# Recognition of an arsenate reductase by a helical minibinder

The starting design is a 76-residue minibinder that lies against its target, an arsenate reductase from a candidate-phylum bacterium, mainly through its fourth helix. Every structure and binding outcome described here is computed, not measured.

Target sequence: MRAILYDKSCDCPASELARRALADARVDFESRSLEAHPVDRDGALRLARGAKRFLVKTGAGFVRRDAVEEPVSDAQALDWLLHEDGLLRVPVLVWGDLLVRGYTDELYARALAEPPAPS

Starting binder: SEREIAIRGLHFLAQQIDKQPGNRRLTEAWRAAKKYVESPDPARYREEAVRALKRAAPLVNAETREVIRNLIDIID

Modelled complex:
Amino acid sequence: MRAILYDKSCDCPASELARRALADARVDFESRSLEAHPVDRDGALRLARGAKRFLVKTGAGFVRRDAVEEPVSDAQALDWLLHEDGLLRVPVLVWGDLLVRGYTDELYARALAEPPAPS
Amino acid sequence: SEREIAIRGLHFLAQQIDKQPGNRRLTEAWRAAKKYVESPDPARYREEAVRALKRAAPLVNAETREVIRNLIDIID
Repeated sequence: MRAILYDKSCDCPASELARRALADARVDFESRSLEAHPVDRDGALRLARGAKRFLVKTGAGFVRRDAVEEPVSDAQALDWLLHEDGLLRVPVLVWGDLLVRGYTDELYARALAEPPAPS
Repeated sequence: SEREIAIRGLHFLAQQIDKQPGNRRLTEAWRAAKKYVESPDPARYREEAVRALKRAAPLVNAETREVIRNLIDIID
């Protein structure tokens, strides 16, 4: 399953770190820059509704959510995925049924340890 | 590193404060974010820094707002 990384092409250090982490781990991925592929509120909700597992940066750590066991409401998804002005909080990694929001080394180490199952 | 990147963001905010010294919300945001970055216990100042940055964001130009968003994404 090919991963999709929603990112910014420049002036976003977290996007640069995410791209590097995926490349270093040899994950097959496609960048979709917000400059070329803007994601609005409905787009963010579609991303969240497609995920069964969430890893979301919270401060220096992260939360892990199994959306099958504890569904993610639209309100929670928007709170996780958007800035207050409605811009998507990049990077957002969509990898099979996994959605990862934000970047820390520990967050991406966890994401890489839980890749989608091969089909 | 994230710390090094945050320090560059703070430097940029300081430059904007020099250009608009009357923007109290921007000054408060810079001060709060600086406490976060410089603290040996950053968690203590995280909520204050994020809140101050959010309050300043509507009162600055687009370039500065982007720096504020990046800081928020580093801090939280």

Along helix 4, the binder's Glu66, Arg69 and Asp73 form salt bridges with the target's Lys8, Asp85 and Arg89, respectively. From helix 1, Ile5 rests on target Pro13, while Arg46 and Lys54 of helix 3 meet target Gly59 and Glu84. Each step edits the best design so far, the incumbent, and is judged against it.

## Step 1: D73E+D76E

Binder Asp73 hydrogen-bonds to target His83 and pairs with Arg89, while the binder's terminal Asp76 hydrogen-bonds to the backbone of target Gly59. When both are lengthened to glutamate, predicted binding is greatly weakened. No reliable pose emerges. Charge is conserved, so side-chain reach probably matters, although the two edits cannot be separated here.

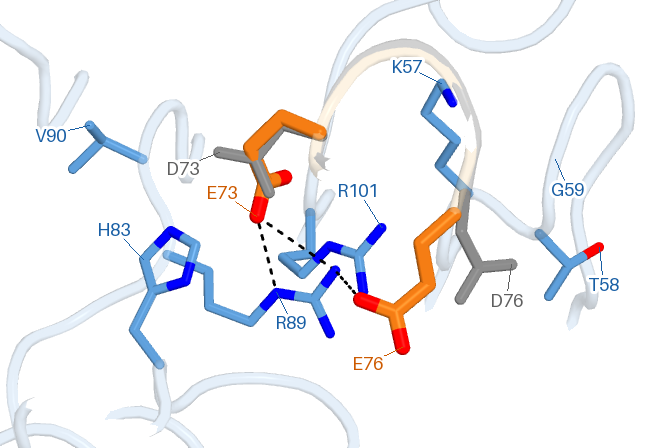
D73E+D76E near target Gly59, His83 and Arg89, with old side chains gray, new ones orange and target residues blue. These views use one predicted model apiece and draw its polar contacts as dashes; the description keeps to bonds found in a majority of the models.

## Step 2: R69S+I75W

In binder helix 4, Arg69 lies against target His83 and Leu87 and pairs with Asp85; Ile75 only grazes target Lys57 and Gly59. By the model's reckoning, the R69S+I75W variant is a weaker binder than the incumbent, and its placement is uncertain. Serine lacks arginine's reach and charge, and tryptophan may crowd its surroundings. Either could be responsible.

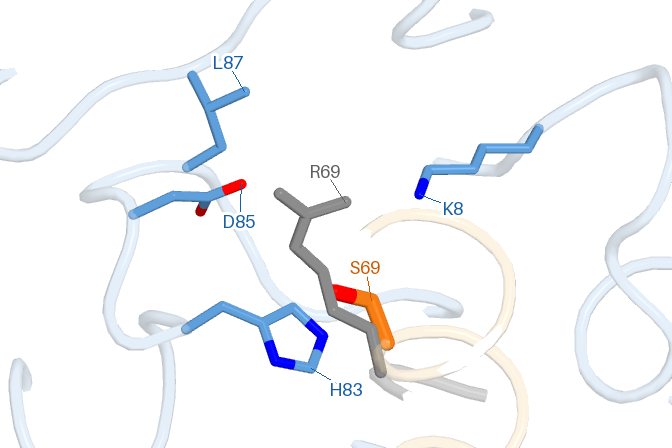
R69S beside target His83, Asp85 and Leu87.

## Step 3: E2Y

Glu2, in binder helix 1, brushes target Leu17, Tyr103 and Thr104. Once E2Y is introduced, the design is predicted to bind more tightly, and it becomes the incumbent. The tyrosine settles against target Leu17 and Tyr103 and hydrogen-bonds to the latter's backbone, while binder Asp76 gains a salt bridge to target Arg89. In this pose, the ring plausibly covers nonpolar surface that glutamate left unused.

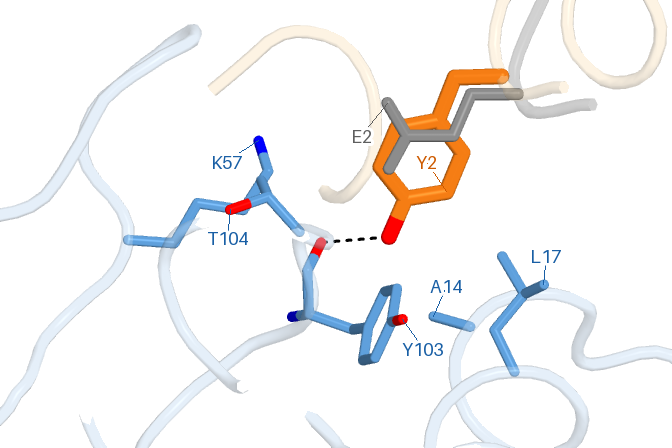
E2Y with target Leu17, Tyr103 and Thr104.

## Step 4: K54R

Lys54 of binder helix 3 leans on target Glu84 and forms a salt bridge with it. Our model suggests that K54R has little effect on recognition of the target, so lysine stays. Arginine preserves both interactions but comes near the target's like-charged Arg89. Either long, positive side chain seems able to serve Glu84.

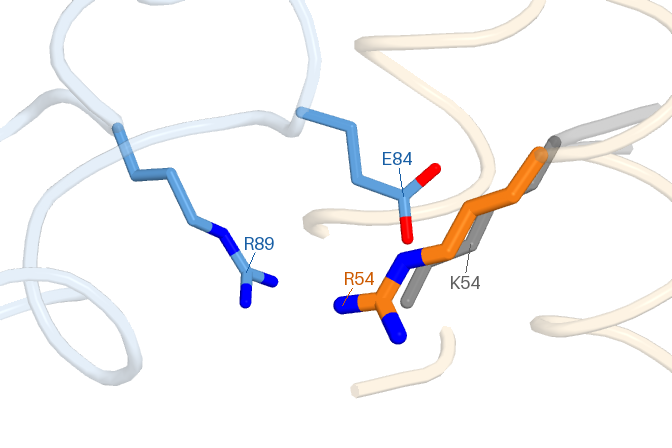
K54R near target Glu84 and Arg89.

## Step 5: N70E

Binder Asn70, in helix 4, hydrogen-bonds to the backbone of target Asp11. When N70E is introduced, computed binding is essentially unchanged, and asparagine is retained. Glutamate gives up that bond and only skims target Pro13. Elsewhere, binder Tyr2 gains contact with target Ala14, and binder Arg46 loses its packing on Gly59. The hydrogen bond appears dispensable in this setting.

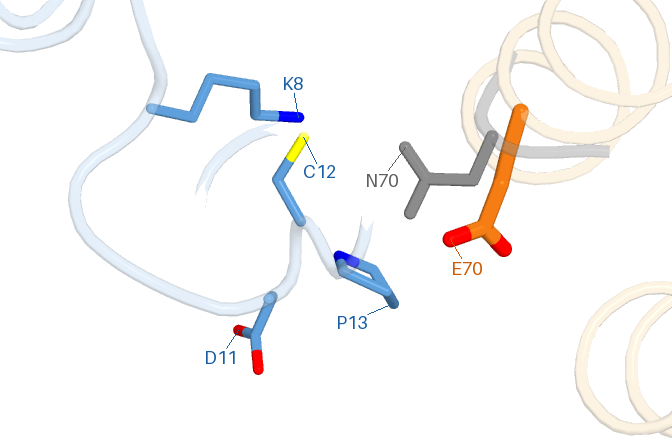
N70E beside target Asp11, Cys12 and Pro13.

## Step 6: A33L+I75L

Ala33, in binder helix 2, has no lasting contact with the target, and binder Ile75 sits at the fringe of target Lys57 and Gly59. The model rates A33L+I75L a stronger binder than the incumbent, and both edits are carried forward.

Neither leucine adds a contact. Instead, binder Asn70 now hydrogen-bonds to target Lys8 and packs against Cys12, while binder Tyr2 loses its packing on target Tyr103 and binder Lys54 its salt bridge. Leucine favors helices and may adjust the binder's internal packing, but the contacts do not clearly explain the gain, and neither edit can be credited alone.

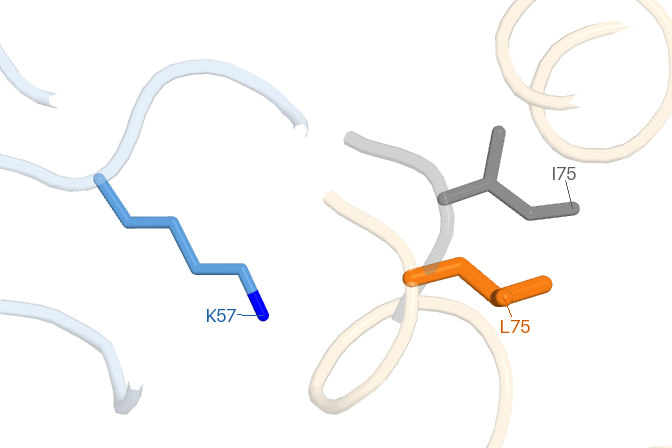
I75L next to target Lys57.

## Step 7: D76N

Binder Asp76 now forms a salt bridge with target Arg89, and its backbone hydrogen-bonds to target Arg89 and Arg101. Once D76N is introduced, the design is expected to bind far more weakly. The model cannot place it with confidence. Asparagine keeps the shape but removes a charge, suggesting that these arginines favor an acidic neighbor.

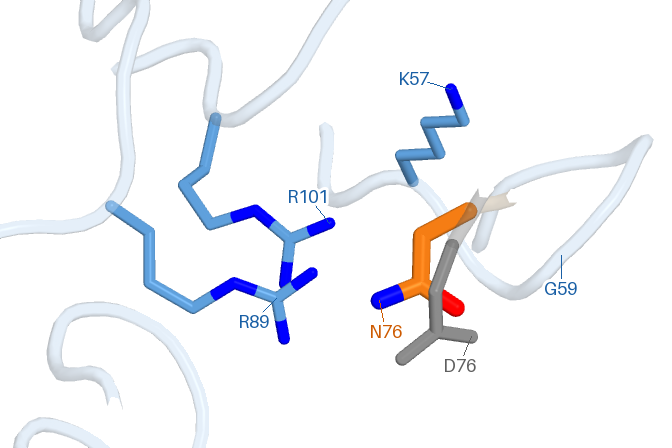
D76N laid onto the incumbent's pose, near target Arg89 and Arg101.

## Step 8: L75Q

Binder Leu75 makes only glancing contact with target Lys57 and Gly59. Our model suggests that L75Q severely hinders recognition, leaving no dependable pose. Such light contacts hardly account for this. A hydrophobic side chain here may anchor the end of helix 4 within the binder, a job that polar glutamine would do poorly.

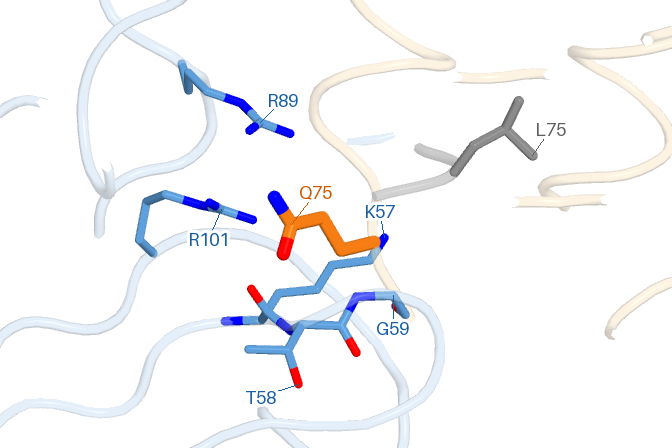
L75Q laid onto the incumbent's pose, near target Lys57 and Gly59.

## Step 9: D73E

Binder Asp73 pairs with target Arg89, packs against Arg89 and Val90, and hydrogen-bonds to His83 and the Val90 backbone; its own backbone bonds to target Lys57. When D73E is introduced alone, modelled binding is greatly weakened. Glutamate keeps most of these contacts but loses the bond to Val90, and binder Ile72 comes away from target His83. The extra methylene probably spoils a close fit, which could also suffice to explain step 1.

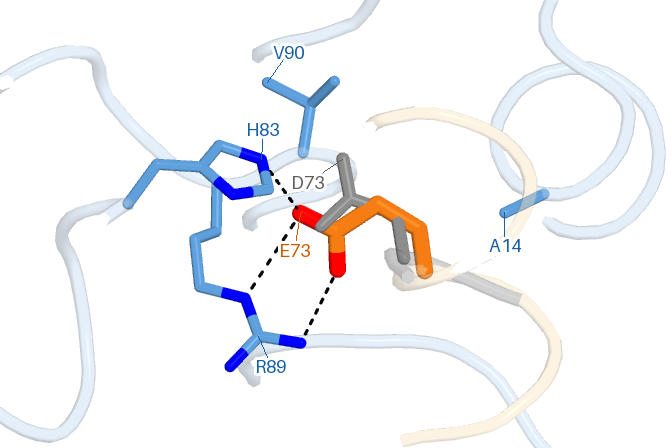
D73E among target His83, Arg89 and Val90.

## Step 10: I5R

Ile5 of binder helix 1 rests on target Pro13. By the model's reckoning, the I5R variant is a far weaker binder than the incumbent. Arginine still touches Pro13 and adds a salt bridge to target Glu16, but binder Asp73 loses its contacts with target Val90 and its packing on Arg89. The new ion pair seems to come at the cost of seating helix 4 properly.

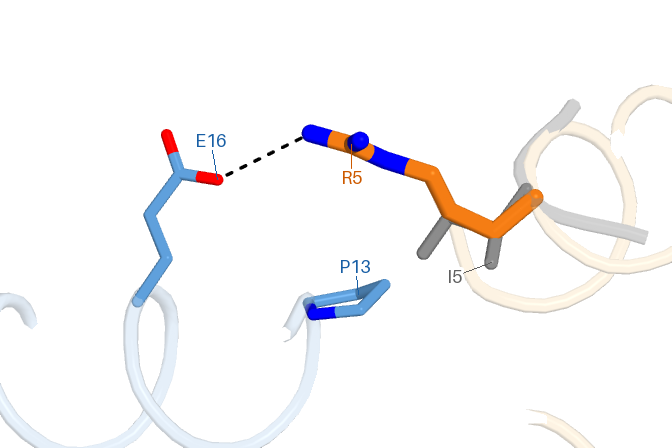
I5R with target Pro13 and Glu16.

## Step 11: D73N

This step returns to binder Asp73 and its network with target His83, Arg89 and Val90. Once D73N is introduced, the design becomes a much weaker binder in the prediction, with no trustworthy pose. The neutral amide cannot form a salt bridge with Arg89. Taken with D73E, this implies that the site needs both aspartate's charge and its short length.

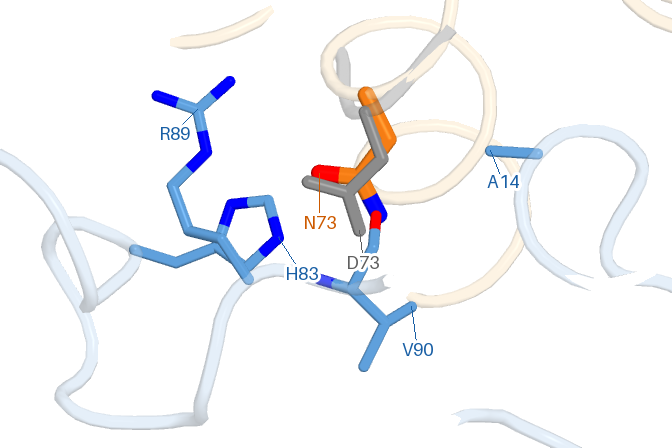
D73N laid onto the incumbent's pose, among target His83, Arg89 and Val90.

## Step 12: K54N+I72M

Binder Lys54 lies against target Glu84, close to Arg89, and binder Ile72 in helix 4 packs against target His83. Our model suggests that K54N+I72M strongly hinders recognition. No settled pose is found. Asparagine may be too short for Glu84, or flexible methionine may fit poorly against His83; the pair leaves the cause open.

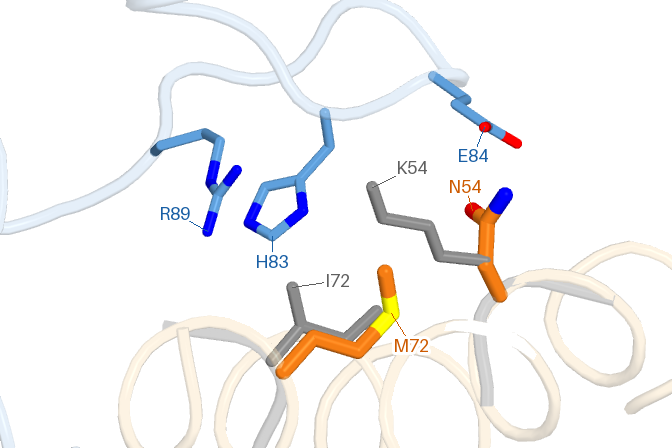
K54N+I72M laid onto the incumbent's pose, near target His83, Glu84 and Arg89.

## Step 13: Y2E

Binder Tyr2 still packs against target Leu17 and hydrogen-bonds to the Tyr103 backbone. When Y2E restores the original residue, predicted binding improves, giving a new incumbent.

Glu2 now forms a salt bridge with target Lys57, which it lacked at the start. Binder Arg46 gains packing on target Ala60, and the backbone of binder Ile72 bonds to target Arg89, although binder Asp76 loses its salt bridge. The preference at position 2 seems to depend on context: the leucines from step 6 may favor a pose that brings Lys57 within glutamate's reach.

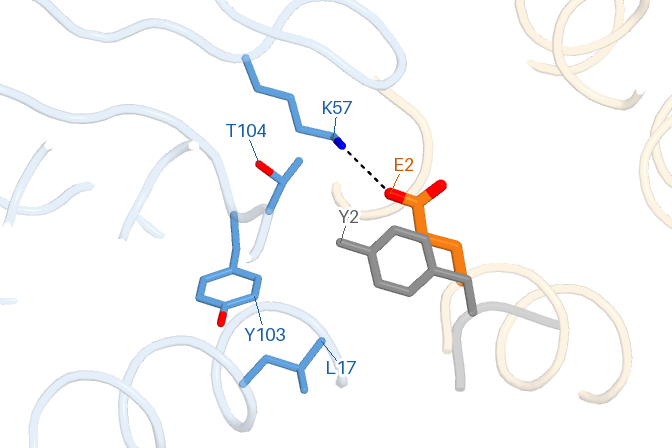
Y2E with target Leu17, Lys57 and Tyr103.

## Step 14: R46Q

Arg46 of binder helix 3 lies across target Gly59 and Ala60, near the like-charged Lys57. The model judges the R46Q variant a weaker binder than the incumbent. Glutamine scarcely reaches Gly59 and Ala60, and the bridge from binder Glu2 to target Lys57 disappears. Arginine's long side chain apparently contributes more through packing than it costs in repulsion.

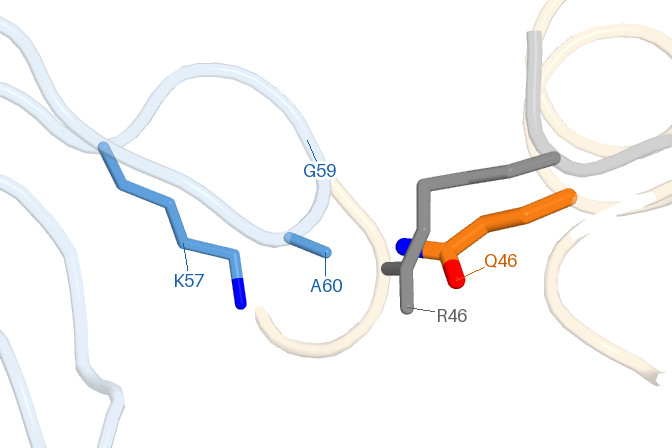
R46Q near target Lys57, Gly59 and Ala60.

## Step 15: I72V

Binder Ile72 packs against target His83 and bonds to Arg89 through its backbone. Once I72V is introduced, the design is expected to bind neither more tightly nor more weakly, and isoleucine stays. Valine keeps both contacts, suggesting that a smaller branched side chain is enough.

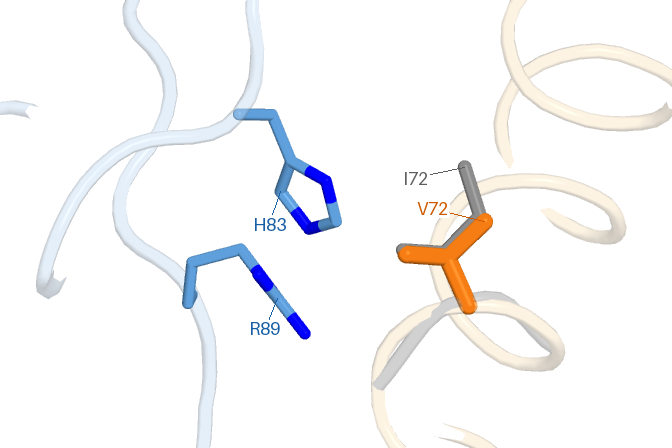
I72V beside target His83 and Arg89.

## Step 16: K54R

In the current incumbent, binder Lys54 touches target Glu84 without a salt bridge. Our model suggests that K54R leaves recognition about the same, and the edit is not kept. Arginine maintains the packing and again approaches target Arg89, while binder Asp76 regains its bridge to that residue. The two basic side chains still look interchangeable.

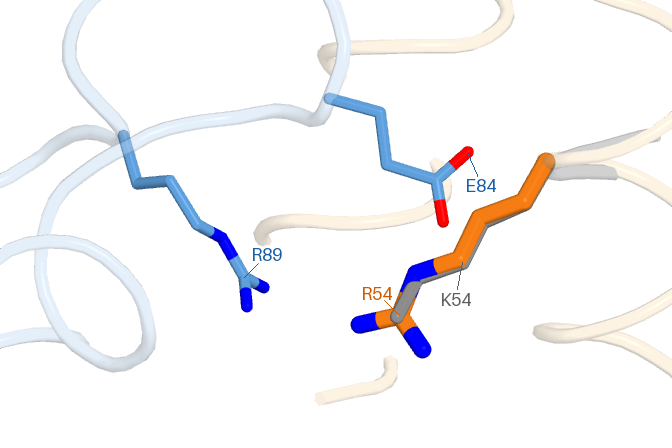
K54R with target Glu84 and Arg89.

## The final design

The best design is the incumbent from step 13, which differs from the start only by A33L+I75L. It is predicted to bind far better than the starting design, with a confidently modelled interface.

Final binder: SEREIAIRGLHFLAQQIDKQPGNRRLTEAWRALKKYVESPDPARYREEAVRALKRAAPLVNAETREVIRNLIDILD

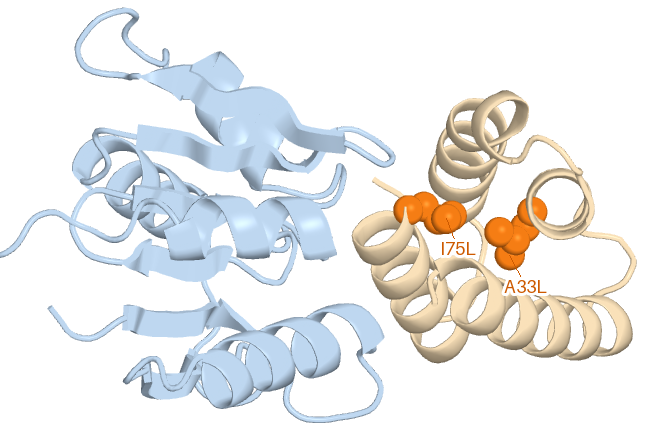
The final complex, with the target pale blue, the binder pale orange and the side chains that differ from the start as orange spheres.

## What the target wants from a binder

The predictions favor an interface centered on binder helix 4, with aspartate at 73 fitted among target His83, Arg89 and Val90, and another aspartate at 76 near target Arg89 and Arg101. Binder position 72 accepts isoleucine or valine against target His83, and 75 favors an aliphatic residue, with leucine there and at 33 in the best design. Binder Glu66 and Arg69 supply complementary charges to target Lys8 and Asp85, though neither was tested alone; position 70 tolerates asparagine or glutamate.

Around this core, the model prefers isoleucine at binder position 5 on target Pro13, arginine at 46 over target Gly59 and Ala60, and lysine or arginine at 54 beside target Glu84. With both leucines present, it favors glutamate at 2, facing target Lys57. The changes to avoid are lengthening Asp73, neutralizing Asp73 or Asp76, making position 75 polar, trading Arg46 for glutamine, and placing arginine at 5, where a new salt bridge accompanies a poorer predicted fit at the center.